Editing an antibody Fv against ABC-three component system middle component 7

The target, from Actinomycetaceae and possibly one domain of the protein, is: MIRLPNKLYTYKESTLALFPPIMEALETGSMPVLELREAVREHIPSATDFIEALSLLLALGSLNLNDDEGTVEHAR

The starting Fv is: VH: QVQLQQSGAEVMKPGASVKISCKGTGYTLKDSSIEWVKQRPGHGLERIGEIYPNKDYANYNEKFRGKATFTADKSSKTAYMQLSSLTSEDSAVYYCARRNTGSSSEIYWGQGTSVTVSS VL: DVLMTQTPLSLPVSLGDQASISCRSSQSVSYLFTPNQLEWYLQKPGQSPKLLIYKASNRASGVPDRFSGSGSGTDFTLKISRVEAEDLGVYYCFQRSSIPPTFGGGTKLEIK

Predicted structure:
């Protein structure tokens, strides 16, 4: 479930707060999805939260997935 | 062409530390992961972990946490692995390998570094 | 950790024979968008490992077409259609779908 800031969830508890760690890890180039998950583990301890945030960033067009190699990069 | 040159064989005493180097040519570190692999005499291959030098990111097999530490020097294209608190179980050949982060088939291995821990 | 089980441990062959090596993982070697993250390596005596197969079935550059990989999920096979002397050594499967990536125990291909 996507958590937006409201009376029950602050920004830090929302799905939106998960985007910066993912975007920052990819600033220096593409990364395999497995390694990206590990690189952001401290900021995103929940694997479910990671999958949701990554899926949203892909759907919004902020990131591109290379299907052949399973790598992710910024969509410029 | 990609080439990896590892530092020479080491004979160490128990409790000491050793630092193995892996110097590369023919590629850039920004699109590389450097993997480290252990092979004890008469045993199979065991993956220690990897470092992404351009991302300041490393991951380790939990078995080697506290034993192995990865660093890299981007200016010299050299990756390092330090092994601490050596025991006889650390006696092995250690390999480094460079993998292209965008191509799983592009992997190149160093020649190996023998570490012997004598009691 | 994902356990990679290879069989047999030793495979004696005559030159020209077909050889078949099995690798079974304790869980699927797929992660999200990356299926079949399974590699095969050959290590000859005194040498570094050499990549033969990646993504379960793709031959690496320079690898002869007598080598083929197959399988998916948890069961994988490496086949050598006609064994040559240069093929002798220890074969390892390797998964890159879960942290930590892990090797199988190895299969020694040797002359009868």
């Amino acid at each position: 479930m996507i958590r937006l800031p409201n009376k029950l969830y602050t920004y830090k508890e929302s799905t939106l707060a998960l985007f910066p760690p993912i975007m920052e890890a990819l600033e220096t180039g593409s990364m395999p999805v497995l390694e990206l998950r590990e690189a952001v583990r401290e900021h995103i301890p929940s694997a479910t939260d990671f999958i949701e945030a990554l899926s949203l960033l892909l759907a919004l067009g902020s990131l591109n997935l290379n299907d052949d190699e399973g790598t992710v990069e910024h969509a410029r | 062409q990609v080439q990896l040159q590892q530092s020479g064989a080491e004979v160490m005493k128990p409790g000491a530390s050793v630092k193995i180097s892996c110097k590369g040519t023919g590629y850039t570190l920004k699109d590389s992961s450097i993997e480290w692999v252990k092979q004890r005499p008469g045993h199979g291959l065991e993956r220690i972990g990897e470092i992404y030098p351009n991302k300041d990111y490393a991951n380790y097999n939990e078995k080697f946490r506290g034993k192995a530490t990865f660093t890299a020097d981007k200016s010299s294209k050299t990756a390092y692995m330090q092994l601490s608190s050596l025991t006889s179980e650390d006696s092995a050949v250690y390999y480094c390998a460079r993998r292209n982060t965008g191509s799983s088939s592009e992997i190149y291995w160093g020649q190996g570094t023998s570490v012997t821990v004598s009691s | 950790d994902v356990l990679m089980t290879q069989t047999p441990l030793s495979l004696p062959v005559s030159l020209g024979d077909q050889a078949s090596i099995s690798c079974r993982s304790s869980q699927s070697v797929s992660y999200l968008f990356t299926p079949n993250q399974l590699e095969w390596y050959l290590q000859k005596p005194g040498q570094s490992p050499k990549l033969l197969i990646y993504k379960a079935s793709n031959r690496a550059s320079g690898v002869p077409d007598r080598f083929s990989g197959s399988g998916s999920g948890t069961d994988f096979t490496l086949k050598i259609s006609r064994v040559e002397a240069e093929d002798l050594g220890v074969y390892y499967c390797f998964q890159r779908s879960s942290i930590p990536p892990t090797f199988g125990g190895g299969t020694k291909l040797e002359i009868k």

Heavy and light chain residues carry the prefixes H: and L:, and target residues carry none. Numbering runs sequentially along each chain, not by an antibody scheme. All structures and outcomes here are computed, with a predicted interface score standing in for an assay.

The site includes a loop from T28 to P32, a helical stretch bearing E35 and E38, a hydrophobic group including V33, I51, L58 and L65, and an acidic loop from D67 to E69. At the start, CDR-H2 lies along the first loop and the helix, while CDR-L1 meets the hydrophobic group. CDR-H3 and CDR-L2 reach the acidic loop. Each round edits the incumbent, the best design so far, and is compared with it.

Round 1 makes H:Y57→D, which is predicted to destabilize the complex severely. The tyrosine in CDR-H2 rests against M31, E38 and A39, whereas the variant has no reliable pose. Aspartate probably covers too little of this surface, and it brings a negative charge near E38. The starting design stays.

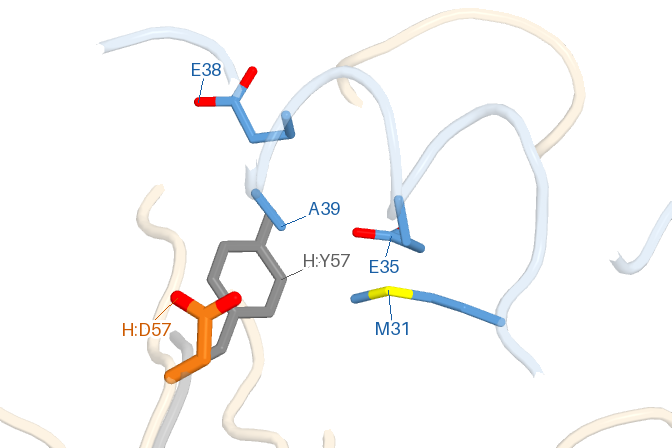
H:Y57→D is laid onto the earlier pose beside M31, E35, E38 and A39, with the old side chain gray, the new one orange and target residues blue. Only one of the repeated predictions is pictured each time, with dashes for its possible hydrogen bonds; the text goes by what most predictions agree on, which may be fewer bonds.

Round 2 combines H:Y57→W, H:T101→V and L:I99→S, and predicted binding is stronger. Tryptophan keeps the tyrosine's contacts and extends to E35. In CDR-H3, valine settles against S30 and M31 where threonine only grazed the target, while the CDR-L3 serine trades contact with L34 for E38. H:Y52 also gains P32. Fuller coverage around M31 may explain the gain, though no single edit can be credited. All three enter the incumbent.

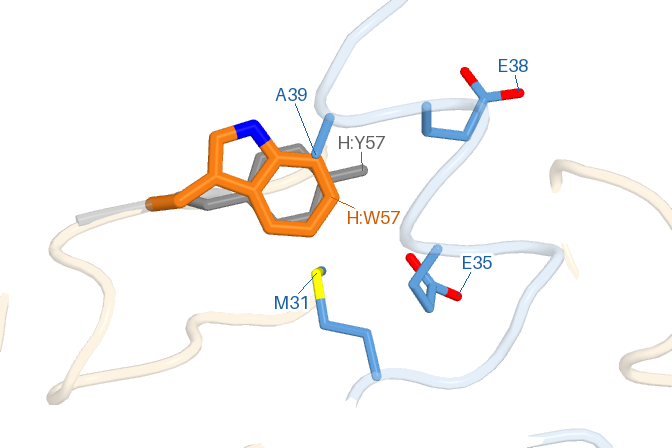
H:Y57→W is shown with M31, E35, E38 and A39.

Round 3 tries L:L32→T in CDR-L1, an edit predicted to be highly damaging. The leucine leans on I51, and with threonine the model cannot place the Fv with confidence. A shorter, more polar side chain is likely a poor partner for isoleucine, so leucine is retained.

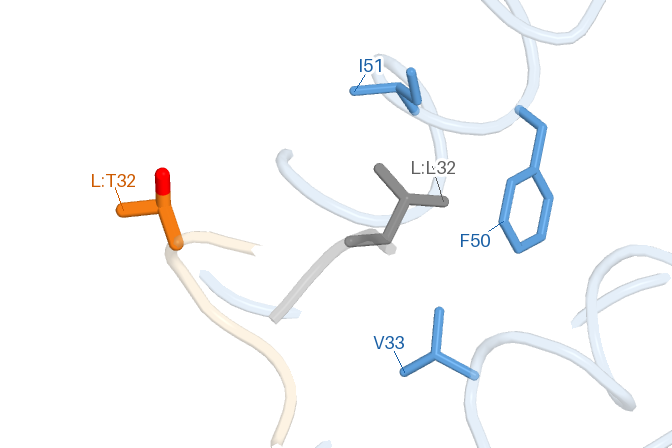
L:L32→T is overlaid on the earlier pose near V33, F50 and I51.

Round 4 pairs H:K55→H with H:W57→Y, and the result is inferior by the score. Histidine preserves the lysine's hydrogen bonds to T28 and the A25 backbone, exchanging the G29 backbone for that of S30. Tyrosine hydrogen-bonds to the A39 backbone but gives up the tryptophan's contacts with M31, E35 and E38. That lost coverage is a plausible cause, although histidine may contribute. Neither edit is kept.

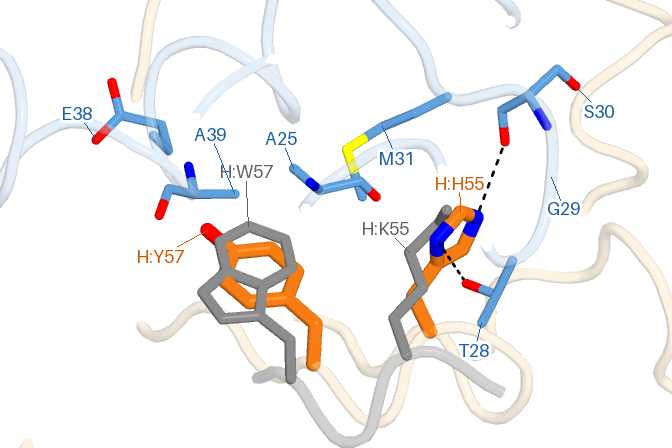
H:K55→H and H:W57→Y appear with A25, T28, G29, S30, M31, E38 and A39.

Round 5 introduces H:N59→P, L:F33→L and L:S97→F, which together are predicted to destabilize the complex greatly. No dependable pose emerges. Proline cannot replace the hydrogen bond from H:N59 to E35, leucine offers less surface than phenylalanine to L54, L58 and L65, and L:F97 adds bulk where serine just brushed L34. Any of these could be responsible, and all are dropped.

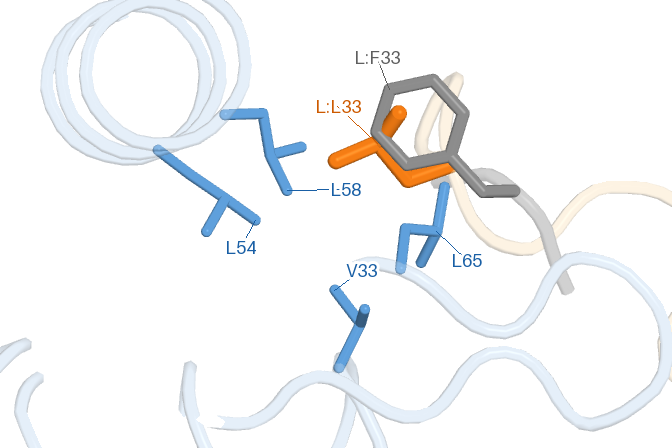
L:F33→L is drawn among V33, L54, L58 and L65.

Round 6 tests H:N59→T alone, and predicted binding is much weaker. Asparagine hydrogen-bonds to E35 and lies against E38, but the threonine variant has no trustworthy pose. Threonine is polar too, yet its hydroxyl sits closer to the backbone and may not reach E35. Asparagine stays.

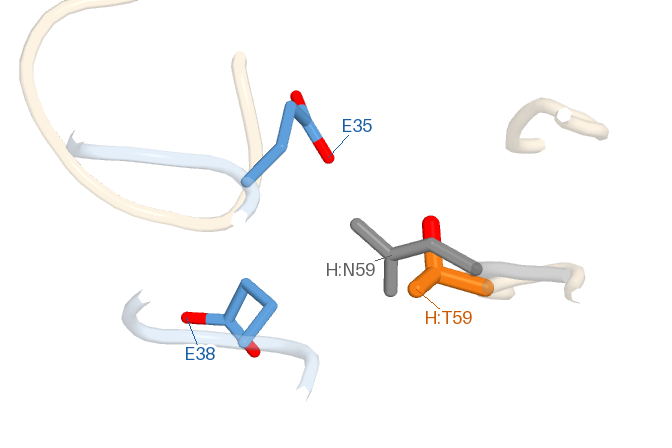
H:N59→T is shown beside E35 and E38.

In round 7, H:W57→N is predicted to be very damaging. The indole spans M31, E35, E38 and A39, and without it the placement becomes uncertain. Since neutral asparagine fares poorly just as aspartate did, the loss of a broad ring seems to matter even without charge repulsion. The incumbent keeps tryptophan.

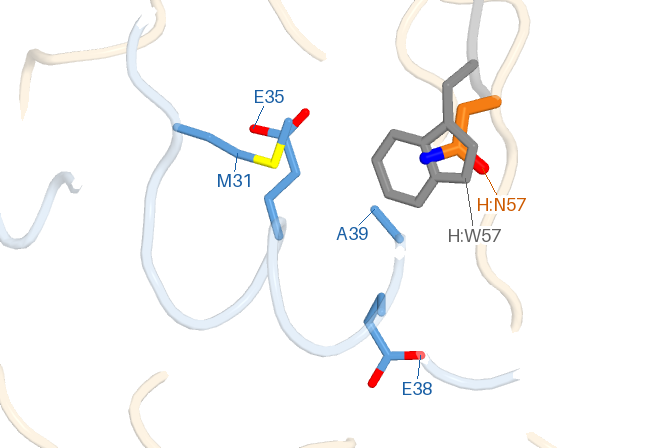
H:W57→N is viewed against M31, E35, E38 and A39.

Round 8 brings together H:N59→Y, L:L32→F and L:K55→Y, and is far inferior by the score. The replaced residues supply a hydrogen bond to E35, contact with I51, and both a salt bridge and a backbone hydrogen bond to D68, respectively. Tyrosine cannot reproduce that charge pairing, but with three edits and no reliable pose, the cause remains open. The set is discarded.

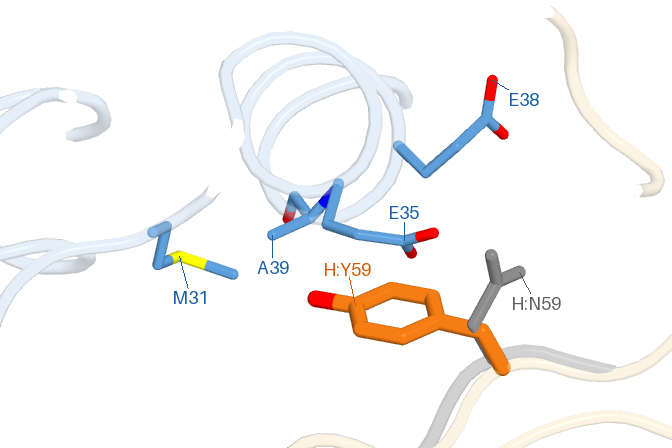
H:N59→Y is laid onto the earlier pose near M31, E35, E38 and A39.

Round 9 makes H:Y52→M, H:K55→S and L:R96→L, and predicted binding weakens sharply. The model again finds no convincing arrangement. The edits remove a ring lying on P32 and E35, shorten a side chain that hydrogen-bonds to A25, T28 and G29, and take away a positive charge at the fringe near L34. Their effects cannot be separated, and none is adopted.

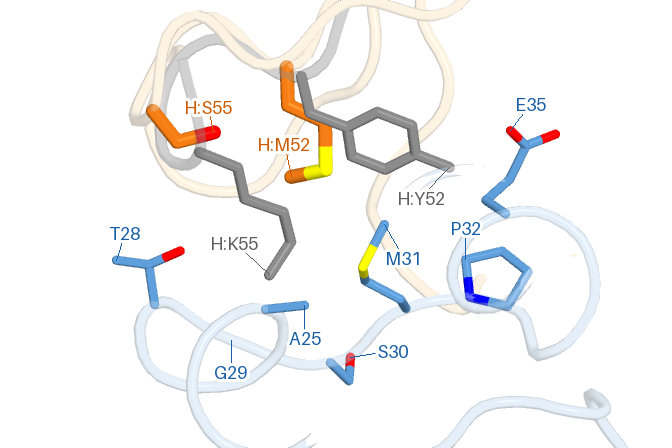
H:K55→S and H:Y52→M are overlaid on the earlier pose with A25, T28 to P32, and E35.

Round 10 pairs H:K55→Q with H:G102→K, a combination predicted to stabilize the complex. Glutamine hydrogen-bonds to the G29 and S30 backbone, letting go of A25, T28 and M31. In CDR-H3, where glycine only skimmed E69 and T71, lysine lies against S30 and forms a salt bridge with E73. L:P35 also gains contact with D68. The new charge pair is an appealing explanation, but it is not isolated. Both edits are carried forward.

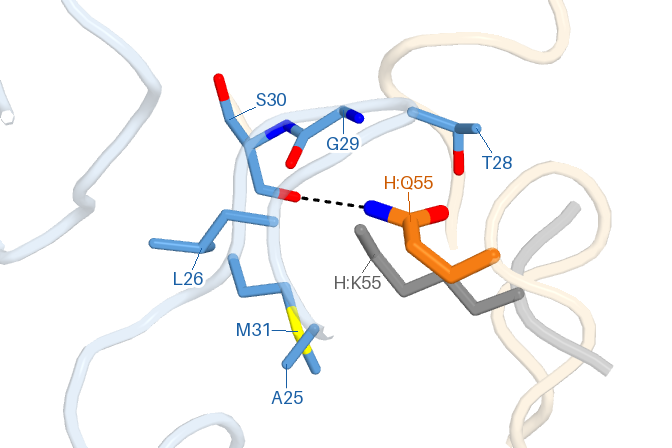
H:K55→Q is shown with A25, L26, T28, G29, S30 and M31.

Round 11 changes CDR-L3 with L:S98→R and L:P101→V, and is predicted to be damaging. Both positions remain marginal to the interface. Elsewhere, L:L32 gains R37 and L:T34 gains G70, while H:E50, H:Q55 and L:Y31 lose contact with E35, G29 and L34, respectively. Replacing proline may alter the loop's shape, but the contacts give no clear explanation. The incumbent stands.

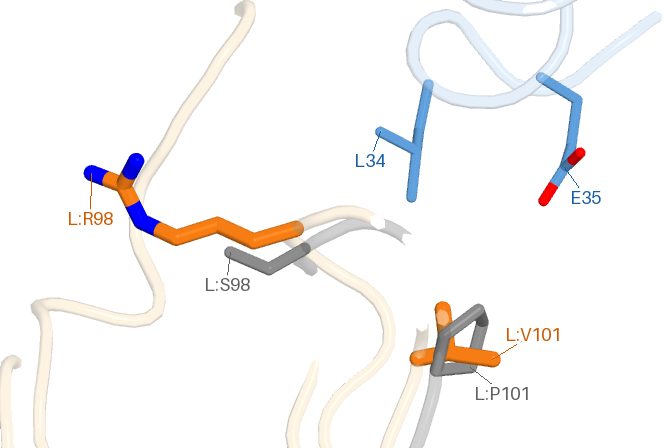
L:P101→V and L:S98→R appear near L34 and E35.

Round 12 makes L:L32→F by itself, and the variant is superior by the score. Phenylalanine meets I51 as leucine did, and neighboring L:F33 gains S55, although H:Q55 loses its hold on G29. Taken with the threonine result, this suggests that a large nonpolar side chain fits best here. The edit joins the incumbent, having been masked in round 8, apparently by its companions.

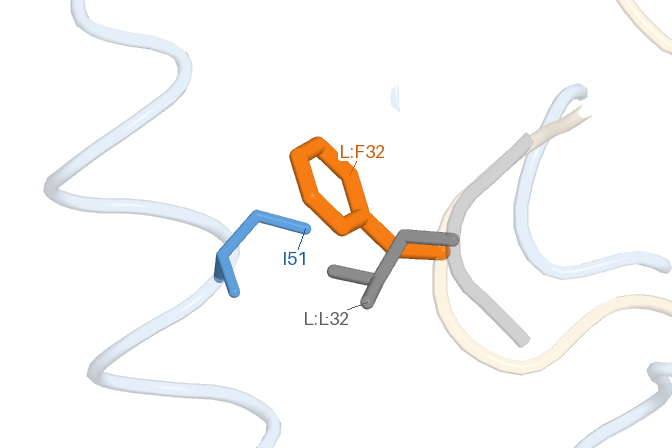
L:L32→F is shown next to I51.

Round 13 combines H:D31→N with L:R96→T, and is predicted to destabilize the complex strongly. The CDR-H1 asparagine turns a glancing contact with S30 into a hydrogen bond to its backbone, and threonine stays as peripheral to L34 as arginine was. However, L:K55 loses its salt bridge with D68, and L:P35 leaves D68 and E69. This loosening at the acidic loop may outweigh the new bond. Both edits are rejected.

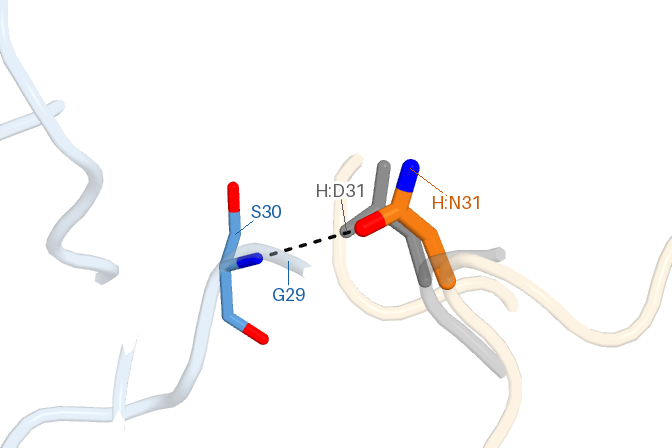
H:D31→N is drawn with G29 and S30.

Round 14 applies H:W57→Y, H:V101→S and L:F33→L, and predicted binding is far weaker. Tyrosine gains a hydrogen bond to the A39 backbone but loses E35 and E38. Serine replaces valine's packing along S30 to P32 with hydrogen bonds to S30 and T71. Leucine retains only L65, where phenylalanine also reached V33, I51, L54, S55 and L58. The D68 salt bridge disappears too. Small gains elsewhere seem unable to repay so much lost packing, and the incumbent is unchanged.

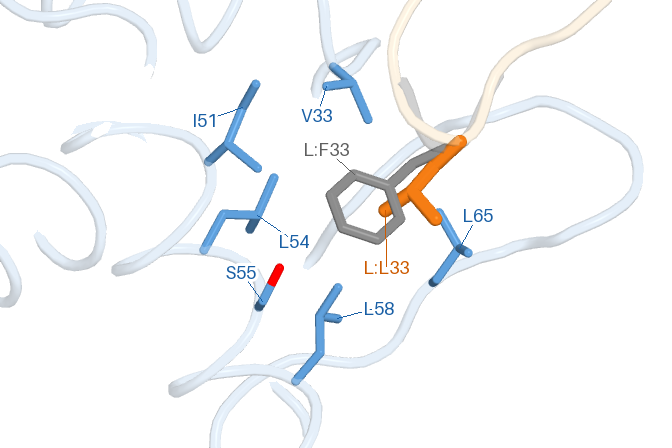
L:F33→L is viewed with V33, I51, L54, S55, L58 and L65.

Round 15 isolates H:N59→Y, which is predicted to be damaging. Tyrosine still touches E38 but forfeits the hydrogen bond to E35. H:Q55 picks up G29 and M31, and L:S99 hydrogen-bonds to E38, without rescuing the score. As with threonine, the likely lesson is that asparagine has the right reach for E35, and it remains in place.

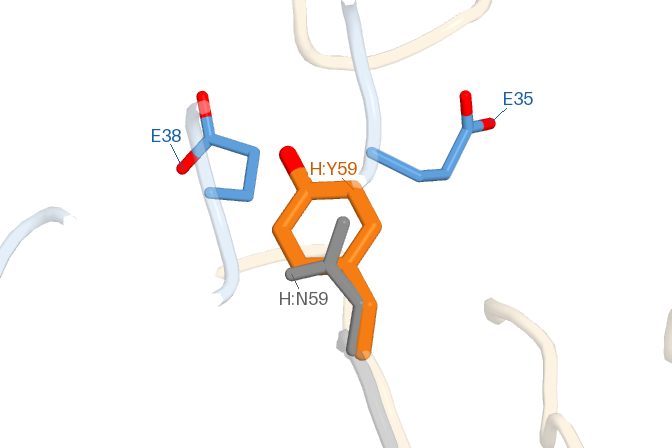
H:N59→Y is shown beside E35 and E38.

Round 16 couples H:Q55→K with L:T34→M, and comes out inferior by the score. Lysine recovers its contacts with A25, T28, G29 and M31 in place of glutamine's bond to S30, while methionine touches G70 just as threonine did. L:F32 gains V33 and L54, but L:F33 loses L54 and S55, and H:N54 loses a backbone hydrogen bond to T28. These mixed changes do not single out a cause. Neither edit is kept.

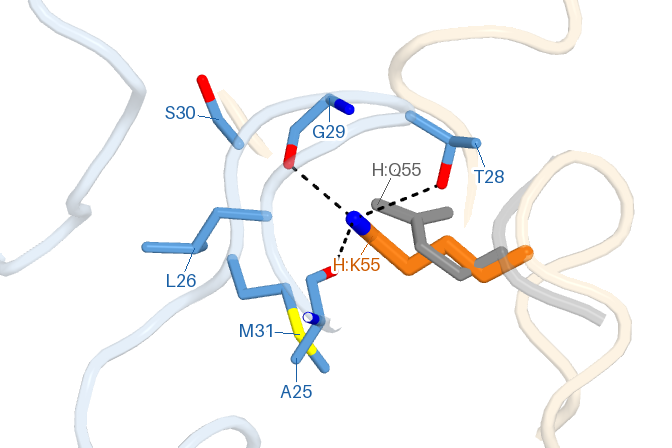
H:Q55→K appears with A25, L26, T28, G29, S30 and M31.

The best design is the incumbent from round 12, carrying H:K55→Q, H:Y57→W, H:T101→V, H:G102→K, L:L32→F and L:I99→S. It is far superior to the start by the score, though its predicted interface is only moderately confident.

Its sequence is: VH: QVQLQQSGAEVMKPGASVKISCKGTGYTLKDSSIEWVKQRPGHGLERIGEIYPNQDWANYNEKFRGKATFTADKSSKTAYMQLSSLTSEDSAVYYCARRNVKSSSEIYWGQGTSVTVSS VL: DVLMTQTPLSLPVSLGDQASISCRSSQSVSYFFTPNQLEWYLQKPGQSPKLLIYKASNRASGVPDRFSGSGSGTDFTLKISRVEAEDLGVYYCFQRSSSPPTFGGGTKLEIK

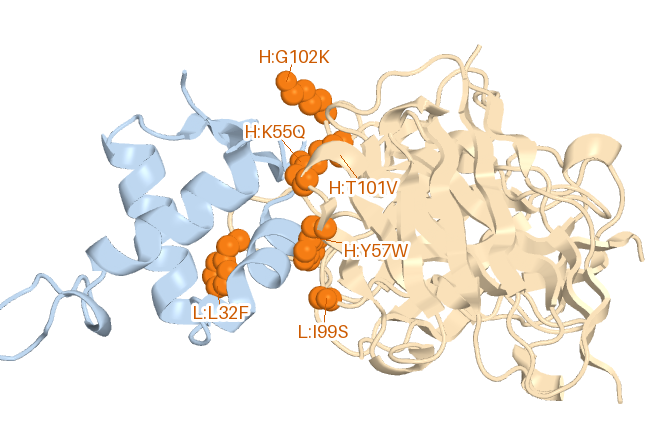
The whole final complex is shown with the target pale blue, the binder pale orange and the side chains that differ from the start as orange spheres.

For this target, the predictions favor broad side chains on two surfaces. One takes a large aromatic at H:57, with tryptophan covering M31, E35, E38 and A39, flanked by H:Y52 and H:V101 around P32. The other takes phenylalanine at L:32 against I51, beside L:F33 reaching toward L54, L58 and L65. Single edits support the preferences at H:57 and L:32, while the case for their neighbors rests on combined edits.

Around this packing, the predictions favor well-placed polar groups, most clearly asparagine at H:59 for E35. The best design also pairs L:K55 with D68 and H:K102 with E73, and uses H:N54 and H:Q55 to hydrogen-bond to the loop at T28 and S30, though none of these is tested alone. The predictions argue against small polar residues at H:57 or L:32, replacing H:N59, and combinations that shrink L:F33 or break the D68 salt bridge. Above all, they discourage giving up broad packing for an extra hydrogen bond.